# Fitting a minibinder to a chlamydial H-like protein

The binder covers a patch of strands and loops on the glycine cleavage system H-like protein of Chlamydia pneumoniae, where acidic side chains lie among hydrophobic ones.

Target sequence: MWYSDYHVWILPVHERVVRLGLTEKMQKNLGAILHVDLPSVGSLCKEGEVLVILESSKSAIEVLSPVSGEVIDINLDLVDNPQKINEAPEGEGWLAVVRLDQDWDPSNLSLMDEE

Starting minibinder, 67 residues: MTYRIIRRKTLRLIEKYEAEGDKLMLRRLRARLRFIDREIAQYGPEALDRPFNFNYPFFGLSAEDFQ

Predicted complex (target, then binder):
């Protein structure tokens, strides 16, 4: 699992396919998540563009994509169970799966969540 | 500016961006509307007359929200 500067972890699951989710450190700052606005499967995402909008009792937070590609899966369990982002952000609280435009190069990413 | 005014402006902007097809702006505006409506549900309809708290982070929203 790799950590980006966007507070999104990246887990390679197949060739050019990665799973994305919110880091444990980031979710601790957000309070209870009440609603998740997930992207559409088949939509394109670009590095630095909005992937997900999280809504808490405190705020609405835009989660930016650390990668560019096509969204091929989303965690529909979060529609009825947004609290899983708080409970297990690096496991069951995953957000999306993206098929990358290019071979992914993690050389500038970290294996530890850094600020 | 009150929650009532911001809510009304948010609804107008949703209509505008639906016509223009701006999906990201719609996602942002709908999140704002849900936030306002949760405040009303928690504190009752009198919340509409409260000042809007501009310190809430609604990223990507423009000055058009305040016209």
């Amino acid at each position: 699992m790799w950590y980006s500067d966007y507070h999104v972890w990246i887990l390679p699951v197949h060739e050019r396919v990665v799973r994305l989710g919110l880091t444990e450190k980031m979710q601790k700052n957000l309070g209870a998540i009440l609603h998740v606005d997930l992207p559409s499967v088949g939509s394109l995402c670009k590095e630095g563009e909005v992937l997900v909008i999280l809504e808490s009792s405190k705020s609405a937070i835009e989660v930016l994509s650390p990668v560019s590609g096509e969204v091929i899966d989303i965690n529909l369990d979060l529609v009825d169970n947004p609290q899983k982002i708080n409970e297990a952000p690096e496991g069951e609280g995953w957000l999306a799966v993206v098929r990358l435009d290019q071979d992914w190069d993690p050389s500038n990413l970290s294996l530890m969540d850094e600020e | 500016m009150t929650y009532r005014i911001i809510r009304r402006k948010t609804l107008r902007l949703i209509e505008k961006y639906e016509a223009e097809g701006d999906k990201l702006m719609l996602r942002r505006l709908r999140a704002r509307l849900r936030f306002i409506d949760r405040e009303i549900a928690q504190y009752g309809p009198e919340a509409l007359d409260r000042p809007f708290n501009f310190n809430y982070p609604f990223f990507g929203l423009s000055a058009e929200d305040f016209q």

The binder's second helix faces target H35, D37, V50, E55 and E62, and a later loop lies against target A60 to E62. All structures and effects on binding here are computed, not measured.

## Round 1

Would the L26V variant bind more weakly than the starting design, or more strongly? More strongly, the prediction says. Neither leucine nor the smaller valine at this second-helix position holds a target contact. Binder Y56 newly rests against target K58, so the benefit may be indirect. V26 is kept.

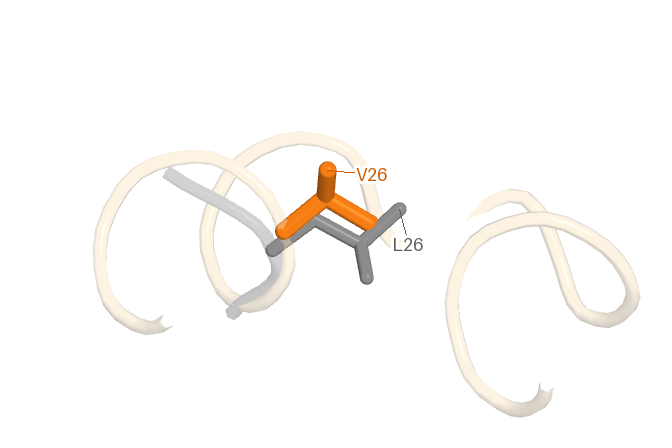
Binder L26V, old side chain gray and new orange, with no target residue (blue in other close-ups) near enough to draw. These views use one predicted model apiece and draw its polar contacts as dashes; the discussion ignores those that don't recur across predictions.

## Round 2

Do F58M and F59A make this binder stickier? No, it is modelled as about equally sticky. In the binder's loop, F58 lies against target A60, I61 and E62, whereas M58 only grazes A60. Binder A59 takes over the packing on I61 and E62, and both it and binder P57 form backbone hydrogen bonds with target A60, perhaps offsetting the lost rings. Neither replacement is kept.

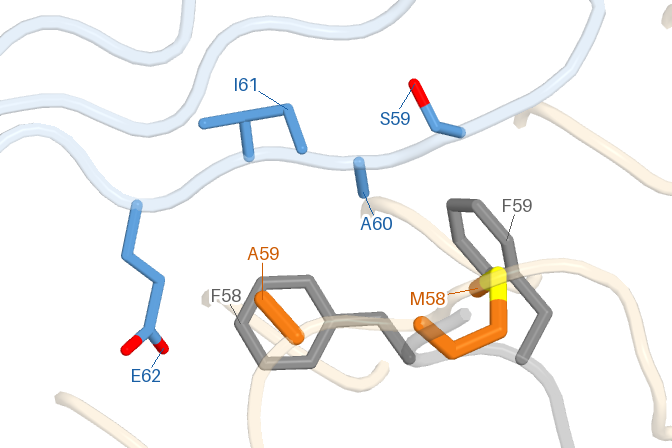
Binder F58M and F59A beside target S59, A60, I61 and E62.

## Round 3

Would ordering R34H with F59L give me a better binder? No, a far worse one is predicted. Binder R34, in the second helix, touches target H35 and forms a salt bridge with E55, while binder F59 meets target A60. The variant cannot be placed reliably. Histidine, shorter and mostly neutral, probably loses the bridge, but either replacement could be responsible.

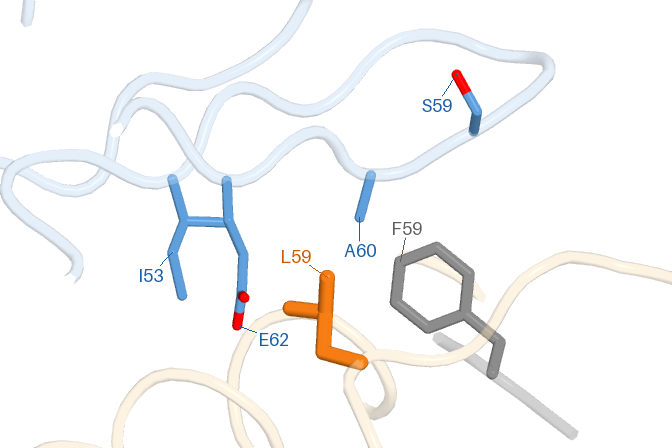
Binder F59L, overlaid on the earlier pose, near target I53, S59, A60 and E62.

## Round 4

True or false: relative to the best design so far, A31Y would favor binding? False; it is expected to disfavor binding greatly. Binder A31 sits on the second helix, close against target E55. With tyrosine, no dependable bound arrangement emerges, suggesting too little room for a ring.

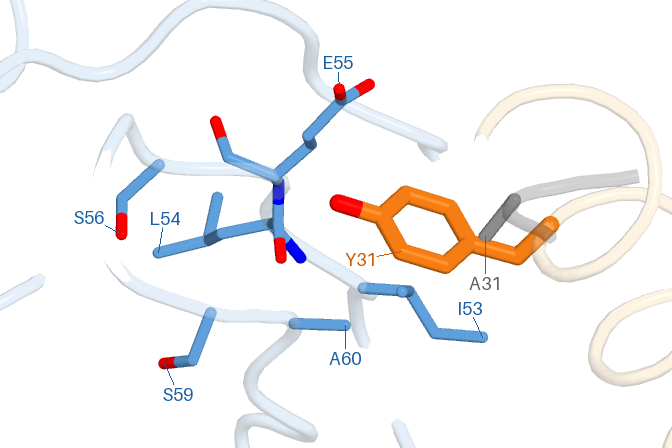
Binder A31Y among target I53, E55, S56 and A60.

## Round 5

Do R27K, R34P, F58Y and F59R together affect binding? They seem to: predicted binding weakens sharply, leaving no trustworthy pose. Binder R27, on the second helix, forms a salt bridge with target D37 and hydrogen bonds to the backbone of D37 and L51. Lysine keeps the charge but lacks arginine's broad bonding head. Proline removes binder R34's bridge to target E55 and may distort the helix, while both loop replacements add polarity. Their effects cannot be separated.

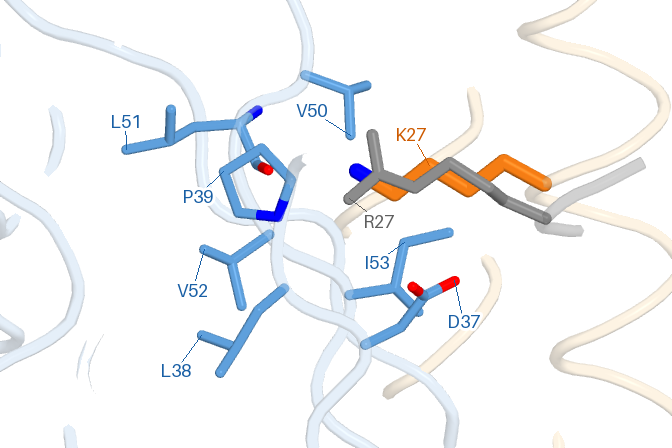
Binder R27K, overlaid on the earlier pose, near target D37, L51 and I53.

## Round 6

Would the variant with R32F and P57A bind more weakly or more strongly? Much more strongly, by prediction. Binder position 32, in the second helix, has no lasting target contact either way, and loop residue A57 gives up proline's contact with target S59.

Elsewhere, binder R27 gains packing on target I53, binder F35 reaches target K58, and binder R38 hydrogen bonds to the backbone of target S56. Binder Y56 and F58 lose their packing on target K58 and A60, respectively. The helix may be settling more snugly, though neither replacement can be credited alone. Both are kept.

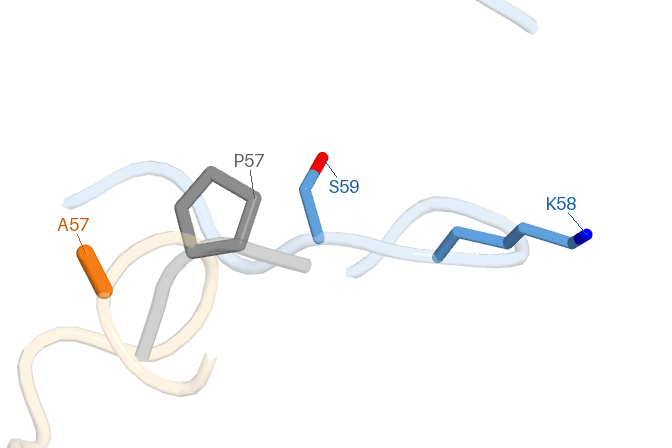
Binder P57A beside target K58 and S59.

## Round 7

Does F58W make this binder stickier? No, it is computed to be less sticky. Tryptophan preserves the packing on target S59 and the backbone hydrogen bond with A60, but binder R27 loses touch with target I53. The larger ring may disturb how the binder sits.

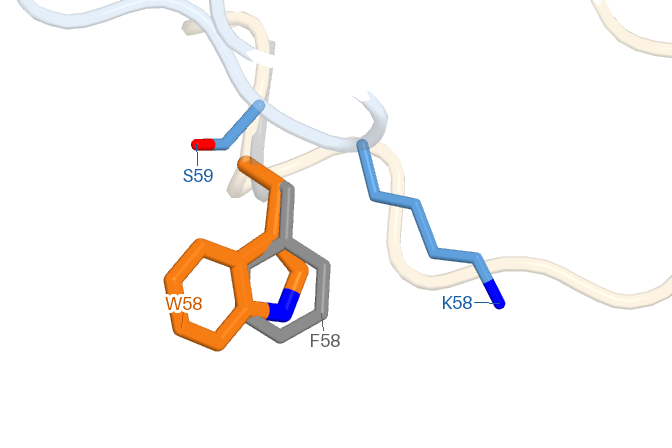
Binder F58W beside target K58 and S59.

## Round 8

Would ordering L24A, R27P, F54L and F59N together give me a better binder? No, a much worse one is expected, with no convincing placement. Alanine shortens the helix residue touching target V50, and proline removes the arginine holding target D37 and L51. The loop also loses rings that lie along target K58 to A60. Any of these losses could matter.

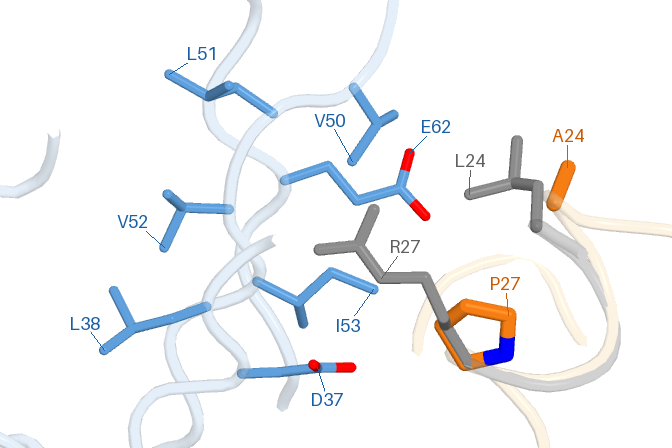
Binder R27P and L24A, overlaid on the earlier pose, near target D37, V50, L51 and I53.

## Round 9

True or false: A63E would favor binding? False; modelled binding is essentially unaffected. This binder loop position makes no stable target contact with either side chain, which may be why the added charge is tolerated. A63 stays.

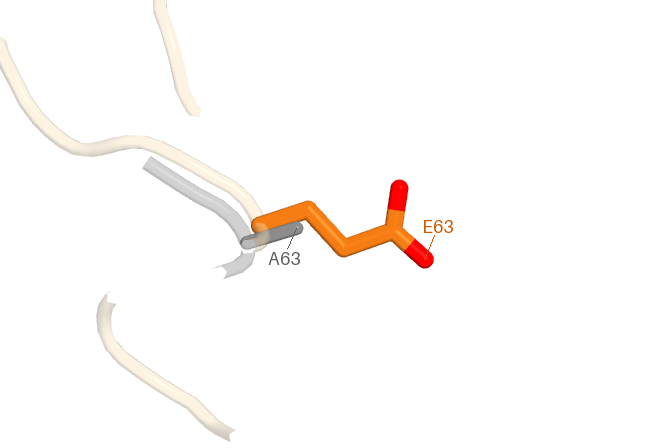
Binder A63E, with no target residue near enough to draw.

## Round 10

Do I5E and F58M affect binding? They don't appear to in the prediction. Binder position 5, in the first helix, stays off the interface. Binder M58 matches phenylalanine's packing on target S59 and its backbone bond with A60. The pair is not adopted.

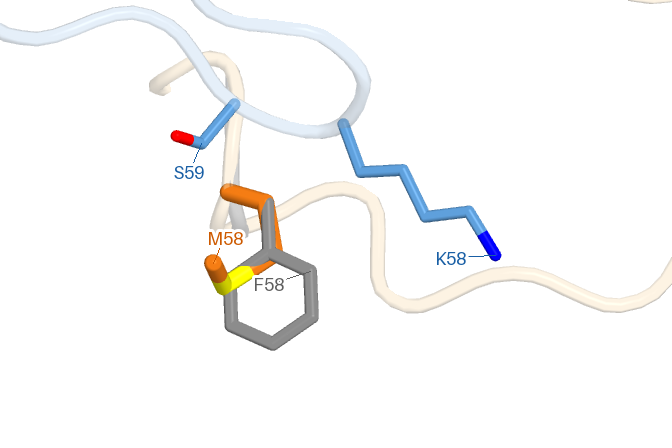
Binder F58M with target K58 and S59.

## Round 11

Would F58M alone bind more weakly or more strongly? Probably neither; computed binding is roughly equal. The contacts with target S59 and A60 again persist, and a bond between backbones needs no aromatic ring. The best design so far retains F58.

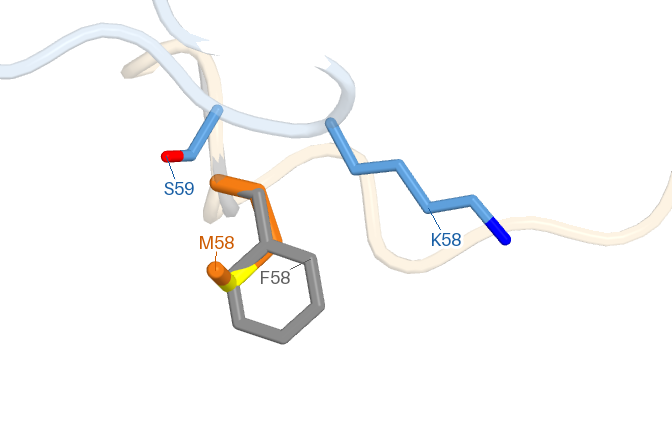
Binder F58M next to target K58 and S59.

## Round 12

Do L24F, R27A, A31I and F54H make this binder stickier? No, it is predicted to be far less sticky, and its position becomes uncertain. Alanine cannot reproduce binder R27's bridge to target D37. Larger side chains now face target V50 and E55, and the loop ring beside target K58 turns more polar. Lost bonds and crowding are both plausible causes.

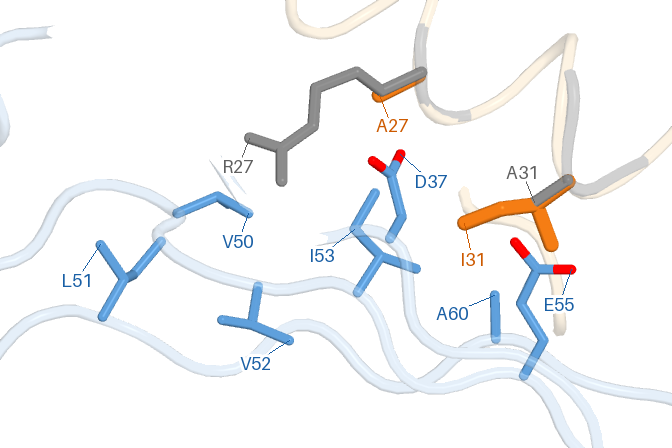
Binder R27A and A31I, overlaid on the earlier pose, near target D37, L51, I53 and E55.

## Round 13

Would ordering L29A, N53S, F58M and A63E together give me a better binder? Yes, a better one is predicted. Binder positions 29 (second helix), 53 and 63 (loop) lack lasting target contacts before and after, and M58 preserves those with target S59 and A60. Binder F35 gains packing on target S57. Since F58M and A63E are each neutral alone, L29A, N53S or the combination probably helps indirectly. All four are kept.

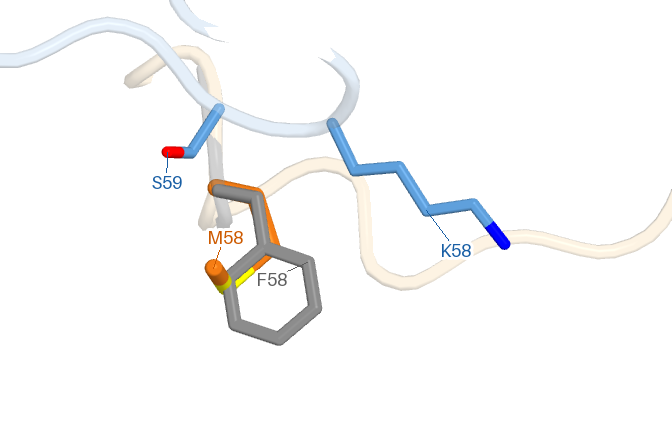
Binder F58M near target K58 and S59.

## Round 14

True or false: R27L, R28Y, A31Y and F35V would favor binding? False; modelled binding falls steeply, with no credible pose. These second-helix replacements remove the salt bridges to target D37 and E62 and shrink the side chain against target S57 and K58. A31Y, damaging alone in round 4, may be enough to explain the result.

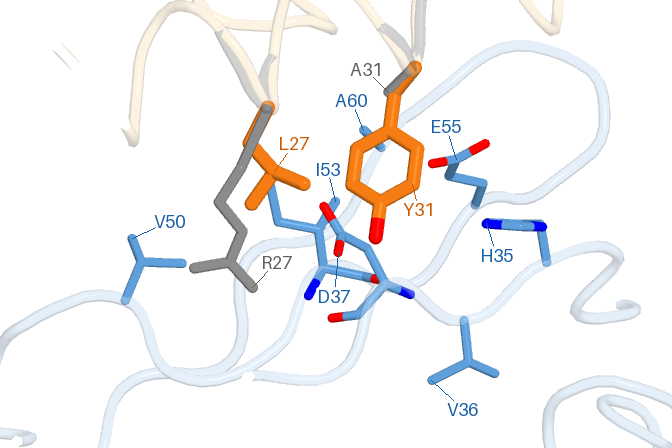
Binder R27L and A31Y, overlaid on the earlier pose, near target H35, D37, I53 and E55.

## Round 15

Does F59S affect binding? It seems to: predicted binding weakens greatly. Binder F59 lies along target K58, S59 and A60. Serine touches target A60 and E62 and hydrogen bonds to E62, but the binder shifts. Its R27, F35 and M58 lose packing on target I53, K58 and S59, respectively, which apparently outweighs the new bond. Alanine is tolerated here in round 2, so serine's polarity or the changed neighbors may matter as well as size.

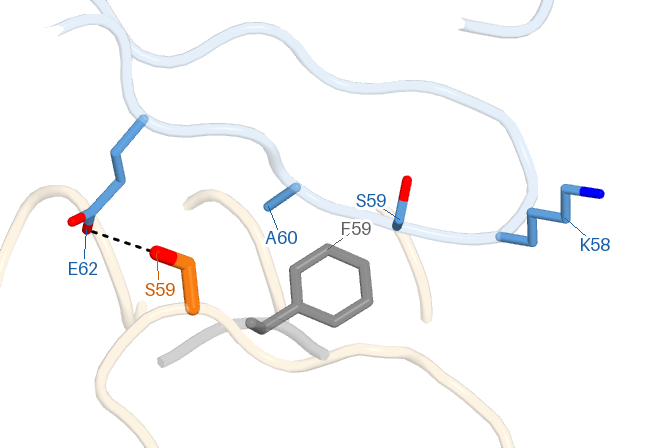
Binder F59S beside target K58, S59, A60 and E62.

## Round 16

Would the variant with M1Q, R12E, F32I and M58F bind more weakly or more strongly? Far more weakly, by computation. Binder positions 1 (chain start), 12 (first helix) and 32 hold no target contacts in either version, and F58 keeps those with target S59 and A60. The contacts do not explain this loss.

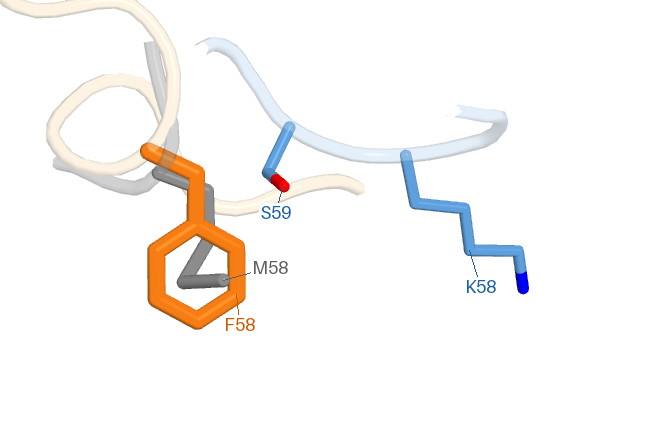
Binder M58F beside target K58 and S59.

## Round 17

Does F54D make this binder stickier? No, it is expected to be less sticky. Binder F54, in the loop, only brushes target K58, and aspartate forms no lasting contact despite its complementary charge. The ring may instead help shape the loop.

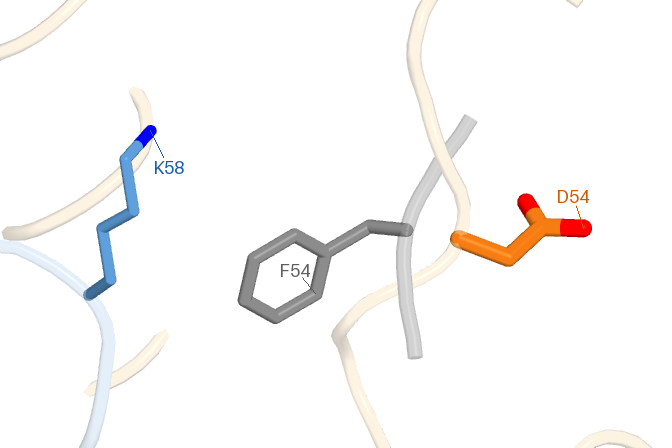
Binder F54D near target K58.

## What this target wants

The overall best is the round 13 design, carrying L26V, L29A, R32F, N53S, P57A, F58M and A63E. It is predicted to bind far better than the start, with a confidently modelled interface.

Final sequence: MTYRIIRRKTLRLIEKYEAEGDKLMVRRARAFLRFIDREIAQYGPEALDRPFSFNYAMFGLSEEDFQ

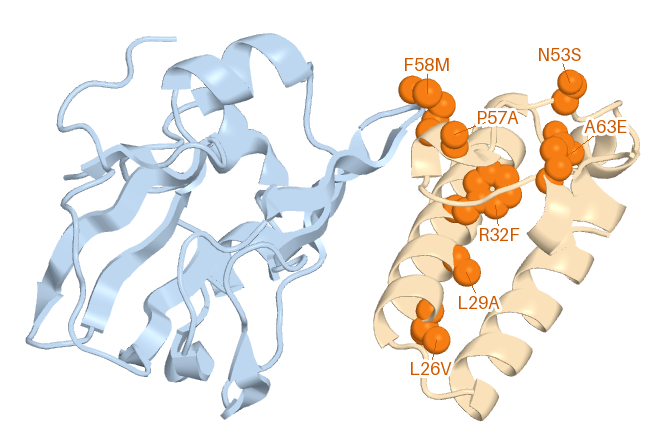
The final complex, target pale blue and binder pale orange, with side chains changed from the start as orange spheres.

The predictions favor a helix presenting arginines to the target's acids: binder R27 to D37, R28 to E62, and R34 and R38 to E55. Binder R27 and R38 also bond to target backbone. None of these arginines is replaced alone, so their individual worth is inferred. Around them, the favored binder has hydrophobic L24 on target V50, small A31 against target E55, and aromatic F35 on target S57 and K58.

In the binder's loop, the predictions favor phenylalanine at 54 and 59, and methionine or phenylalanine at 58, whose backbone pairs with target A60. They disfavor tyrosine at 31, aspartate at 54, tryptophan at 58 and serine at 59, along with every tested combination that removes an interface arginine. Positions outside the interface deserve attention too, since each predicted gain includes a replacement that makes no steady contact with the target.